Student: The starting design is a 65-residue minibinder: MSEKDKKLLRIAEEFAKHAKKVQELGDEYVKNLGNAALLKKLMEAMAEFLEAAIKLQDQFDKVAN
Its target is a retrotransposon gag domain-containing protein from the gambiae species complex, possibly just one domain of it: MMSSGTLCELLRKQYSPQVAVFRERTVFYNARQEPGESVTVWYGRLKKLSVDCRFGENLEAILLDKFVTGLRSGMIMDRLCEENEGLTLELALELAVNKECALKSEVAGAGAGLC

In silico complex, binder last:
Amino acid sequence: MMSSGTLCELLRKQYSPQVAVFRERTVFYNARQEPGESVTVWYGRLKKLSVDCRFGENLEAILLDKFVTGLRSGMIMDRLCEENEGLTLELALELAVNKECALKSEVAGAGAGLC
Amino acid sequence: MSEKDKKLLRIAEEFAKHAKKVQELGDEYVKNLGNAALLKKLMEAMAEFLEAAIKLQDQFDKVAN
Repeated sequence: MMSSGTLCELLRKQYSPQVAVFRERTVFYNARQEPGESVTVWYGRLKKLSVDCRFGENLEAILLDKFVTGLRSGMIMDRLCEENEGLTLELALELAVNKECALKSEVAGAGAGLC
Repeated sequence: MSEKDKKLLRIAEEFAKHAKKVQELGDEYVKNLGNAALLKKLMEAMAEFLEAAIKLQDQFDKVAN
């Protein structure tokens, strides 16, 4: 006859890994680009959050989707949303960095040419 | 089986239902990336799952005492 403590141990062992993965995924999916956070820092934070999410072969596609949808509303997000189904993670990062750089140059007008 | 054990099993069953829902919505969302409505449903299911996980952990603690 199984004791209550043994029953608890069996259930905890069965369900604990799933809880851990889904907790990490919750954090990942709730993340959004913060005010003042560059697109490069945003991407780096997403990569860090994804480490224990166990997305497997879907990781790159999920990172691309979250990178774009989690950007703050504005011209960088608008630039990426102009792209079609062919958008890759590498291209999205390149376009986001370039657009961010261009926007900084517009603000800095008199000191132009940093991007 | 004690009343604590019966409650533990009921809570574990509810947890398993929430876990199944999250898995199913997660699989569906991966097939339909970019679907904001699906992502919202997935995130809601994940919140319910985490609440169920807390309830299960609380019942573990009660049975262990």
How does the binder sit?

Tutor: Every structure and binding outcome here is a computed prediction, with no experimental measurement behind it. The binder lays two helices, joined by a loop, against the target's helices. At one end, binder D5 hydrogen-bonds to target S4, while binder L8, L9, A12, F60 and V63 cover the patch around target L7, C8 and L11. In the middle, binder F15, V22 and F49 meet a surface formed by target Y15, V19 and F22. Near the loop, binder Y29, L39, L42, M43 and M46 surround the target's own Y29, and target D65 hydrogen-bonds with binder Y29 and the backbone of binder G34.

Student: Let's call the best design so far the template, and make every edit on that binder. What happens in round 1, with Y29N, M46W and F60V?

Tutor: Together they are predicted to diminish binding sharply. In the template, binder Y29 touches target Y29 and D65, binder M46 lies against target R25, T26 and Y29, and binder F60 covers target C8, L11 and R12. The variant cannot be placed reliably, so its contacts are unknown. Asparagine and valine may be too short to replace the rings, or tryptophan too bulky for the methionine's space.

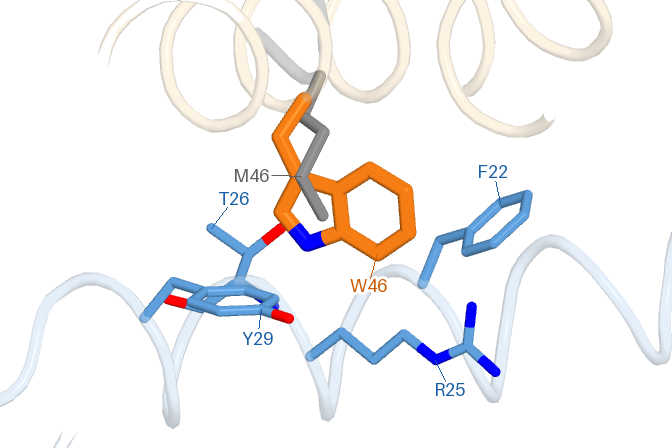
Binder M46W beside target F22, R25, T26 and Y29, with the old side chain gray, the new one orange and target residues blue. Here and below, any dashes link polar atoms that lie close in one sampled model; the discussion ignores those that don't recur across predictions.

Student: Round 2 brings V22M, Q23Y and V30I. How do they fare?

Tutor: The set is predicted to be damaging. Binder M22 stays on target F22. Binder Y23 rests on that ring, which glutamine only grazes, and hydrogen-bonds to target Q18. Binder I30 reaches target I62 as well as N58. These added contacts do not explain the decline.

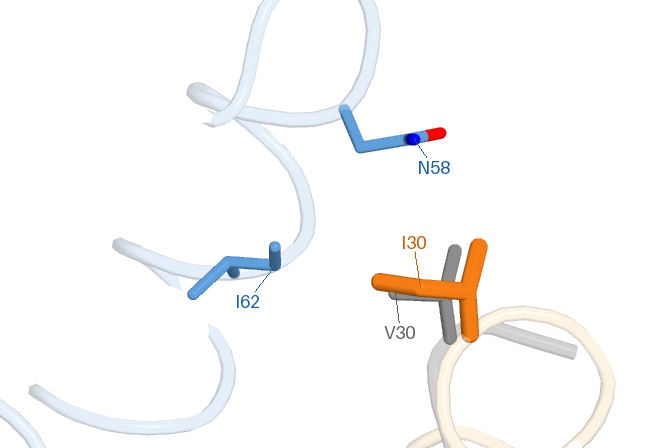
Binder V30I beside target N58 and I62.

Student: What about K40F, F49L and Q57N in round 3?

Tutor: They are predicted to diminish binding. Binder F49 spans target V19 and F22, whereas leucine keeps only F22. Binder Q57 hydrogen-bonds to target R12, and the shorter asparagine finds no lasting partner. Either loss could matter. Binder position 40 has no stable contact before or after.

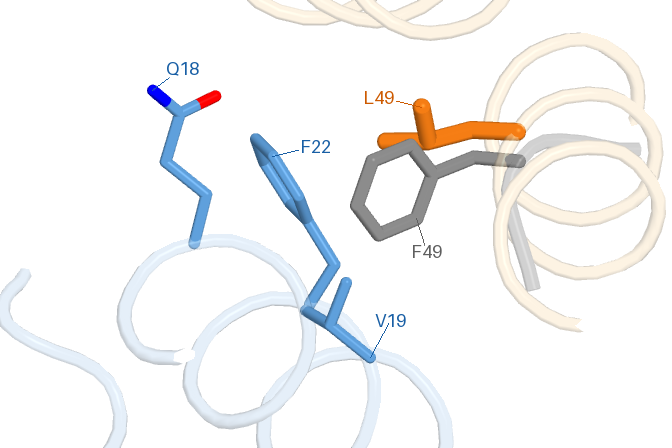
Binder F49L with target Q18, V19 and F22.

Student: Round 4 combines Y29E, M46I and F60W. What is the result?

Tutor: This is predicted to be severely damaging, and no dependable bound arrangement emerges. Glutamate puts a negative charge where binder Y29 hydrogen-bonds to the acidic target D65, so repulsion is plausible. Branched isoleucine might also fit poorly by target T26, or tryptophan by target L11.

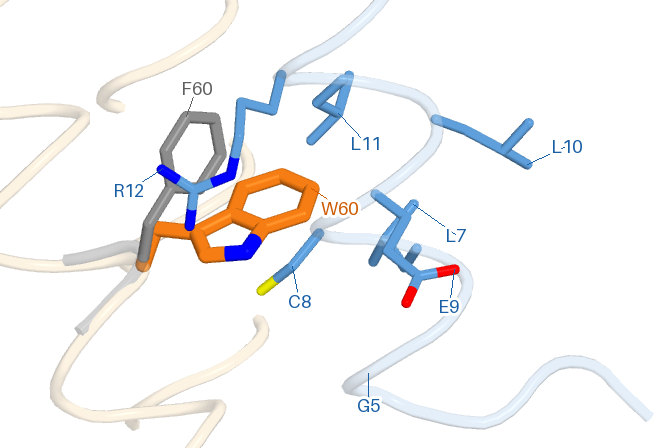
Binder F60W, overlaid on the template's pose, with target residues including C8, L11 and R12.

Student: And A36F alone, in round 5?

Tutor: It is predicted to diminish binding. Neither side chain at this site, early in the second helix, holds on to the target. Elsewhere, binder A12 loses target L11, and binder Y29 leaves target Y29 while settling against target D65. The effect may be indirect, through a shift in how the binder sits.

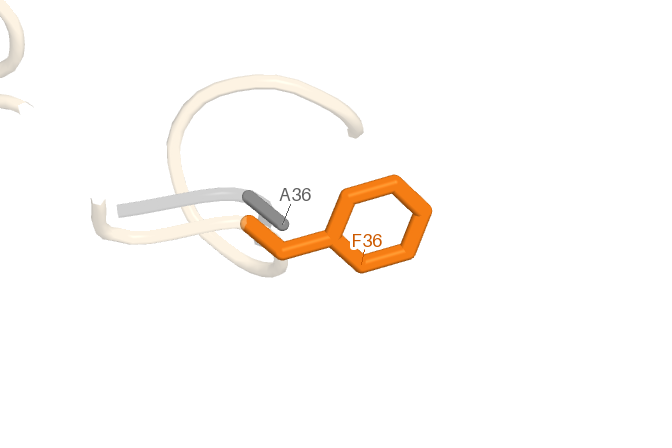
Binder A36F, with no target residue near enough to draw.

Student: How does round 6 go, with Q23P, L39E and F49I?

Tutor: Binding is predicted to diminish greatly, and the binder's position becomes uncertain. Each edit offers a possible cause. Proline lacks the backbone hydrogen that the first helix needs, glutamate replaces a leucine resting on target Y29 with a charge, and isoleucine removes the ring lying over target V19 and F22.

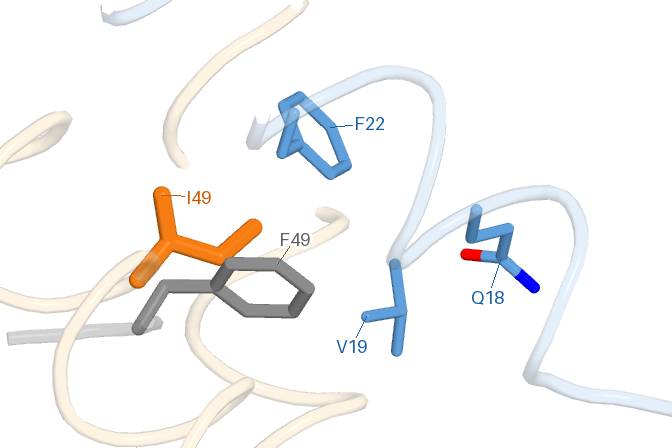
Binder F49I near target Q18, V19 and F22.

Student: Round 7 is D58E. What does it do?

Tutor: It is predicted to be tolerated, with binding about the same, so the template stays. Neither acidic side chain engages the target, and the charge is preserved, which may be why so little changes. Nearby, binder L56 gains target Y15 while binder V63 loses target C8.

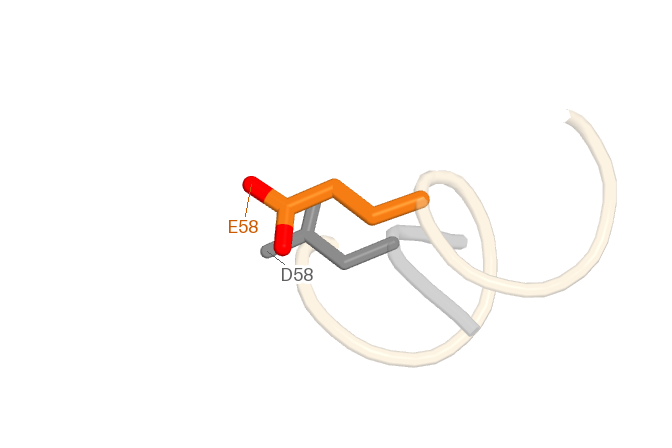
Binder D58E, with no target residue within drawing range.

Student: What comes of L50M in round 8?

Tutor: It is predicted to boost binding, and this variant becomes the template. Binder L50, midway along the second helix, touches target R23 and T26. Methionine keeps target R23 and exchanges T26 for F22. Its flexible, unbranched chain probably reaches the aromatic ring more easily, and its sulfur is well suited to such a surface.

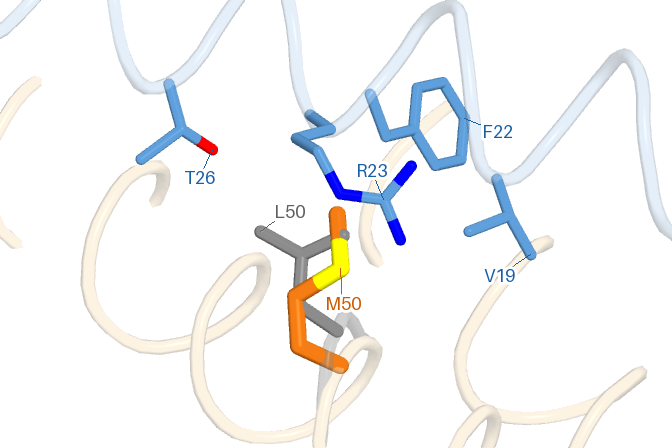
Binder L50M among target V19, F22, R23 and T26.

Student: With M50 in place, round 9 adds G26E, M43F and D61N. What follows?

Tutor: The combination is predicted to be very damaging, leaving no trustworthy picture of the complex. In the template, binder G26 has no regular partner, and binder D61 only brushes target R12. Binder M43 lies against target Y29 and N30, where a rigid ring may fit badly, though the new charge at binder position 26 could also hurt.

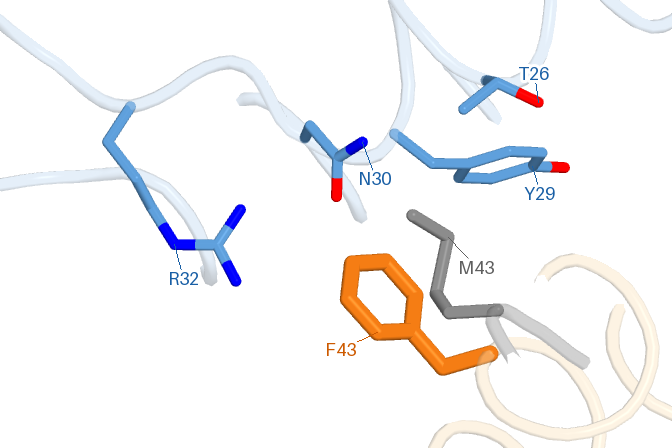
Binder M43F with target T26, Y29, N30 and R32.

Student: And F15W, M43F and F49V in round 10?

Tutor: These are predicted to diminish binding steeply. Binder W15 keeps target Y15 and V19 and spreads onto Q18 and F22, but binder V49 loses the phenylalanine's hold on target V19 and F22. Binder F43 gives up target Y29 and only skims N30, and binder L39 loses that tyrosine too. The tryptophan's wider reach apparently does not compensate.

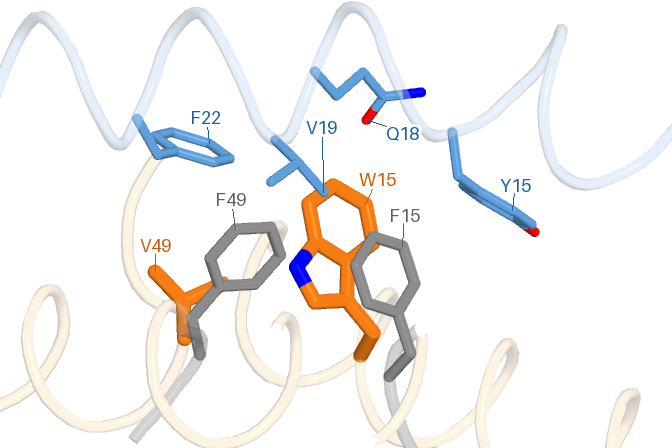
Binder F15W and F49V around target Y15, Q18, V19 and F22.

Student: Round 11 has G34R, M43L and Q57Y. How does it compare?

Tutor: It is predicted to be advantageous, and all three edits join M50 in the template. Binder G34 by now only grazes target D65, while R34 hydrogen-bonds to it through the backbone, so we should not assume a salt bridge. Binder L43 keeps target Y29 but releases N30. Binder Y57 hydrogen-bonds to target S16, replacing glutamine's bond to target R12, and binder A12 loses target L11. A better anchored loop or the tyrosine's longer reach might help, but no edit can be credited separately.

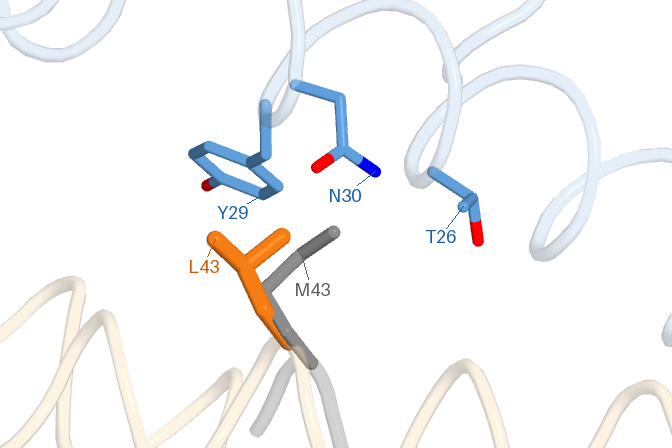
Binder M43L beside target T26, Y29 and N30.

Student: What do A36F, K40G and L43F do in round 12?

Tutor: They are predicted to be highly damaging, with no credible placement of the binder. Of the replaced residues, only binder L43 has a steady partner, target Y29. Phenylalanine may disturb that contact, glycine may loosen the second helix, and A36F is already unfavorable alone in round 5.

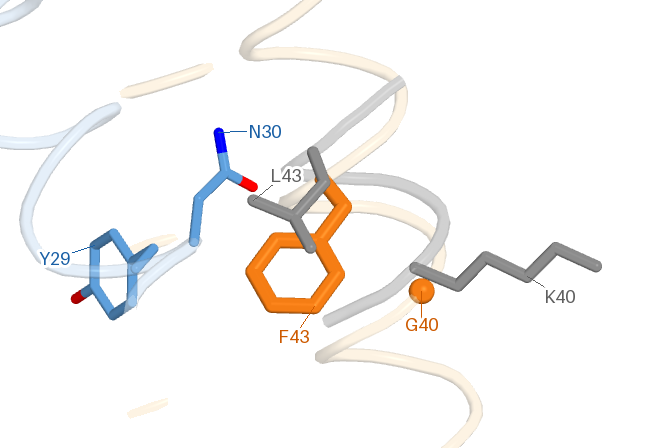
Binder L43F and K40G with target Y29 and N30.

Student: How about A16D in round 13?

Tutor: That edit is predicted to diminish binding. Alanine and aspartate both make only glancing contact with target Y15, so the contacts offer no explanation. Aspartate is a poorer helix former and is costly to shield from water, either of which could contribute.

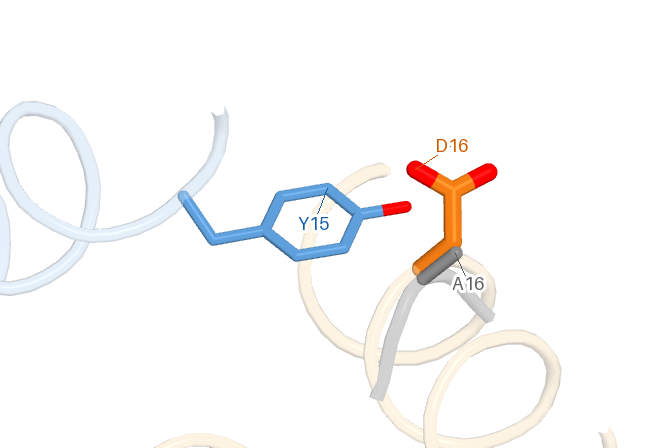
Binder A16D next to target Y15.

Student: Round 14 takes L43F by itself. What happens?

Tutor: Even alone, it is predicted to be severely damaging. Binder L43 rests on target Y29, whereas phenylalanine rests on target N30 instead. Methionine and leucine both reach the tyrosine, suggesting that this site accommodates their aliphatic chains better than a broad ring. That could account for part of the decline in rounds 9, 10 and 12.

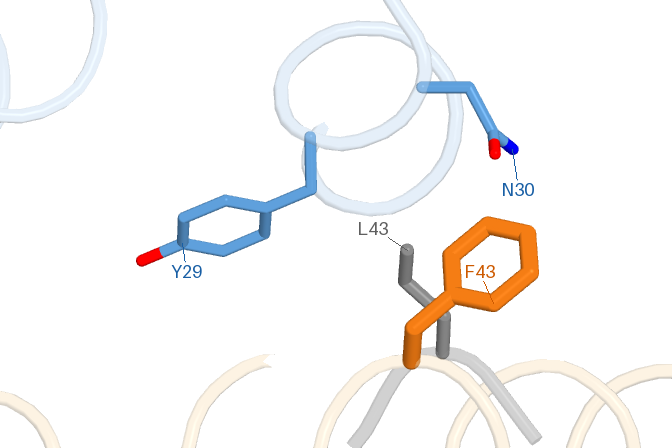
Binder L43F beside target Y29 and N30.

Student: What is the outcome of V30K, R34G and Q59E in round 15?

Tutor: They are predicted to diminish binding heavily, and the complex is too uncertain to read. Lysine brings a charge where binder V30 nestles against target N58 and I62. Glycine may loosen the loop where binder R34 bonds to target D65. Binder Q59 has no persistent contact to lose.

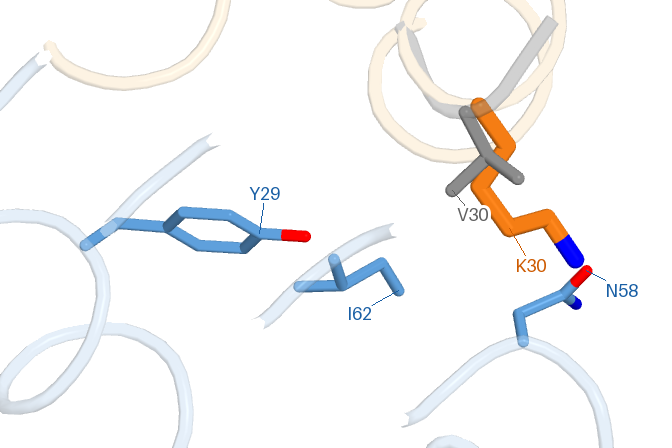
Binder V30K with target Y29, N58 and I62.

Student: And round 16, with R10K, L33Y and L43A?

Tutor: This trio is predicted to be strongly damaging, with no reliable binding geometry. Binder R10 makes no sustained contact, so the other edits are likelier causes. Tyrosine may crowd the spot where binder L33 meets target A61 and D65, and alanine is probably too short to replace binder L43 against target Y29.

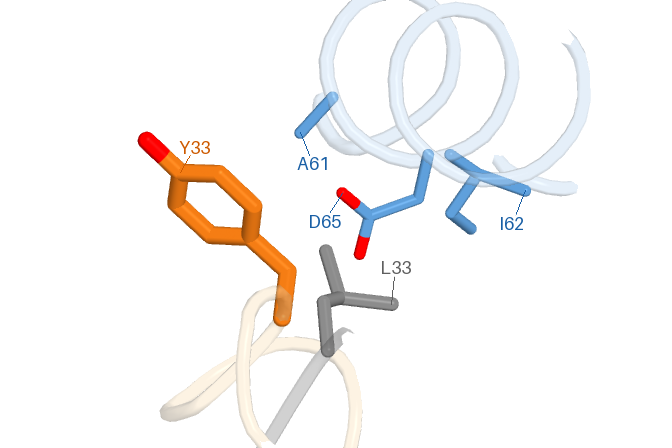
Binder L33Y near target A61, I62 and D65.

Student: Round 17 introduces R34G, F49M and Y57E. How do they do?

Tutor: They are predicted to be damaging. Binder G34 loses the backbone hydrogen bond to target D65, and binder M49 keeps target F22 but loses V19. Binder E57 trades the hydrogen bond to target S16 for a salt bridge with target R23, while binder A16 settles onto target Y15. The gains seem too small to offset the losses.

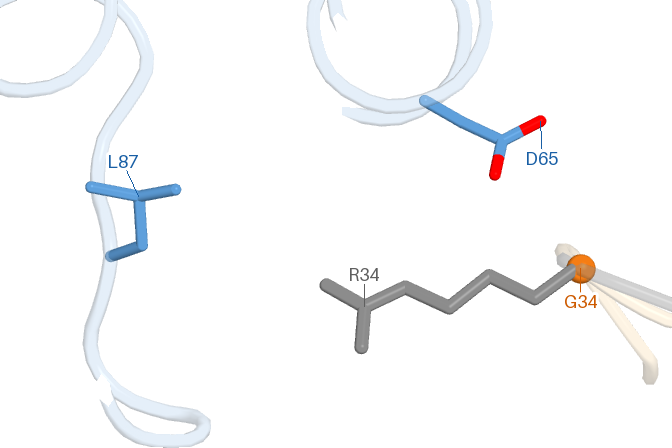
Binder R34G with target D65 and L87.

Student: Which design is best overall?

Tutor: The template from round 11, carrying G34R, M43L, L50M and Q57Y. Together these edits are predicted to boost binding greatly over the start, and the interface is modelled with confidence.
Its sequence is: MSEKDKKLLRIAEEFAKHAKKVQELGDEYVKNLRNAALLKKLLEAMAEFMEAAIKLYDQFDKVAN

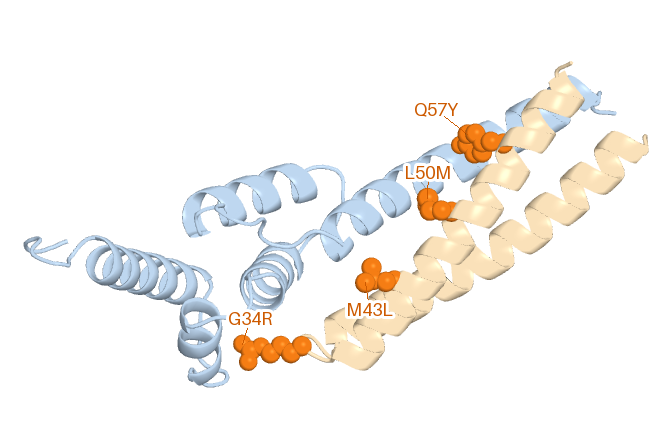
The whole final complex, with the target pale blue, the binder pale orange and the side chains that differ from the start as orange spheres.

Student: So what does this target want from a binder?

Tutor: The predictions favor a long, closely fitted hydrophobic face secured by hydrogen bonds. At one end, binder L8, L9 and aromatic F60 cover the patch around target L7 and L11. In the middle, the rings of binder F15 and F49 cover target Y15, V19 and F22, and flexible methionine at binder position 50 is the one improvement shown in isolation. Around target Y29, the favored design has binder Y29 and aliphatic side chains at positions 39, 42, 43 and 46, with nonpolar V30 and L33 alongside. Polar links run from binder D5 to target S4, binder Y57 to target S16, and binder Y29 and the R34 backbone to target D65.

The predictions argue most clearly against phenylalanine at binder position 43, and also against A36F and A16D, although those sites hardly meet the target. They disfavor replacing binder Y29, F49 or F60, adding charge at binder positions 30 or 39, and introducing proline or glycine into the helices, but that evidence comes only from combined edits. Throughout, they seem to reward a good fit more than extra bulk or extra contacts.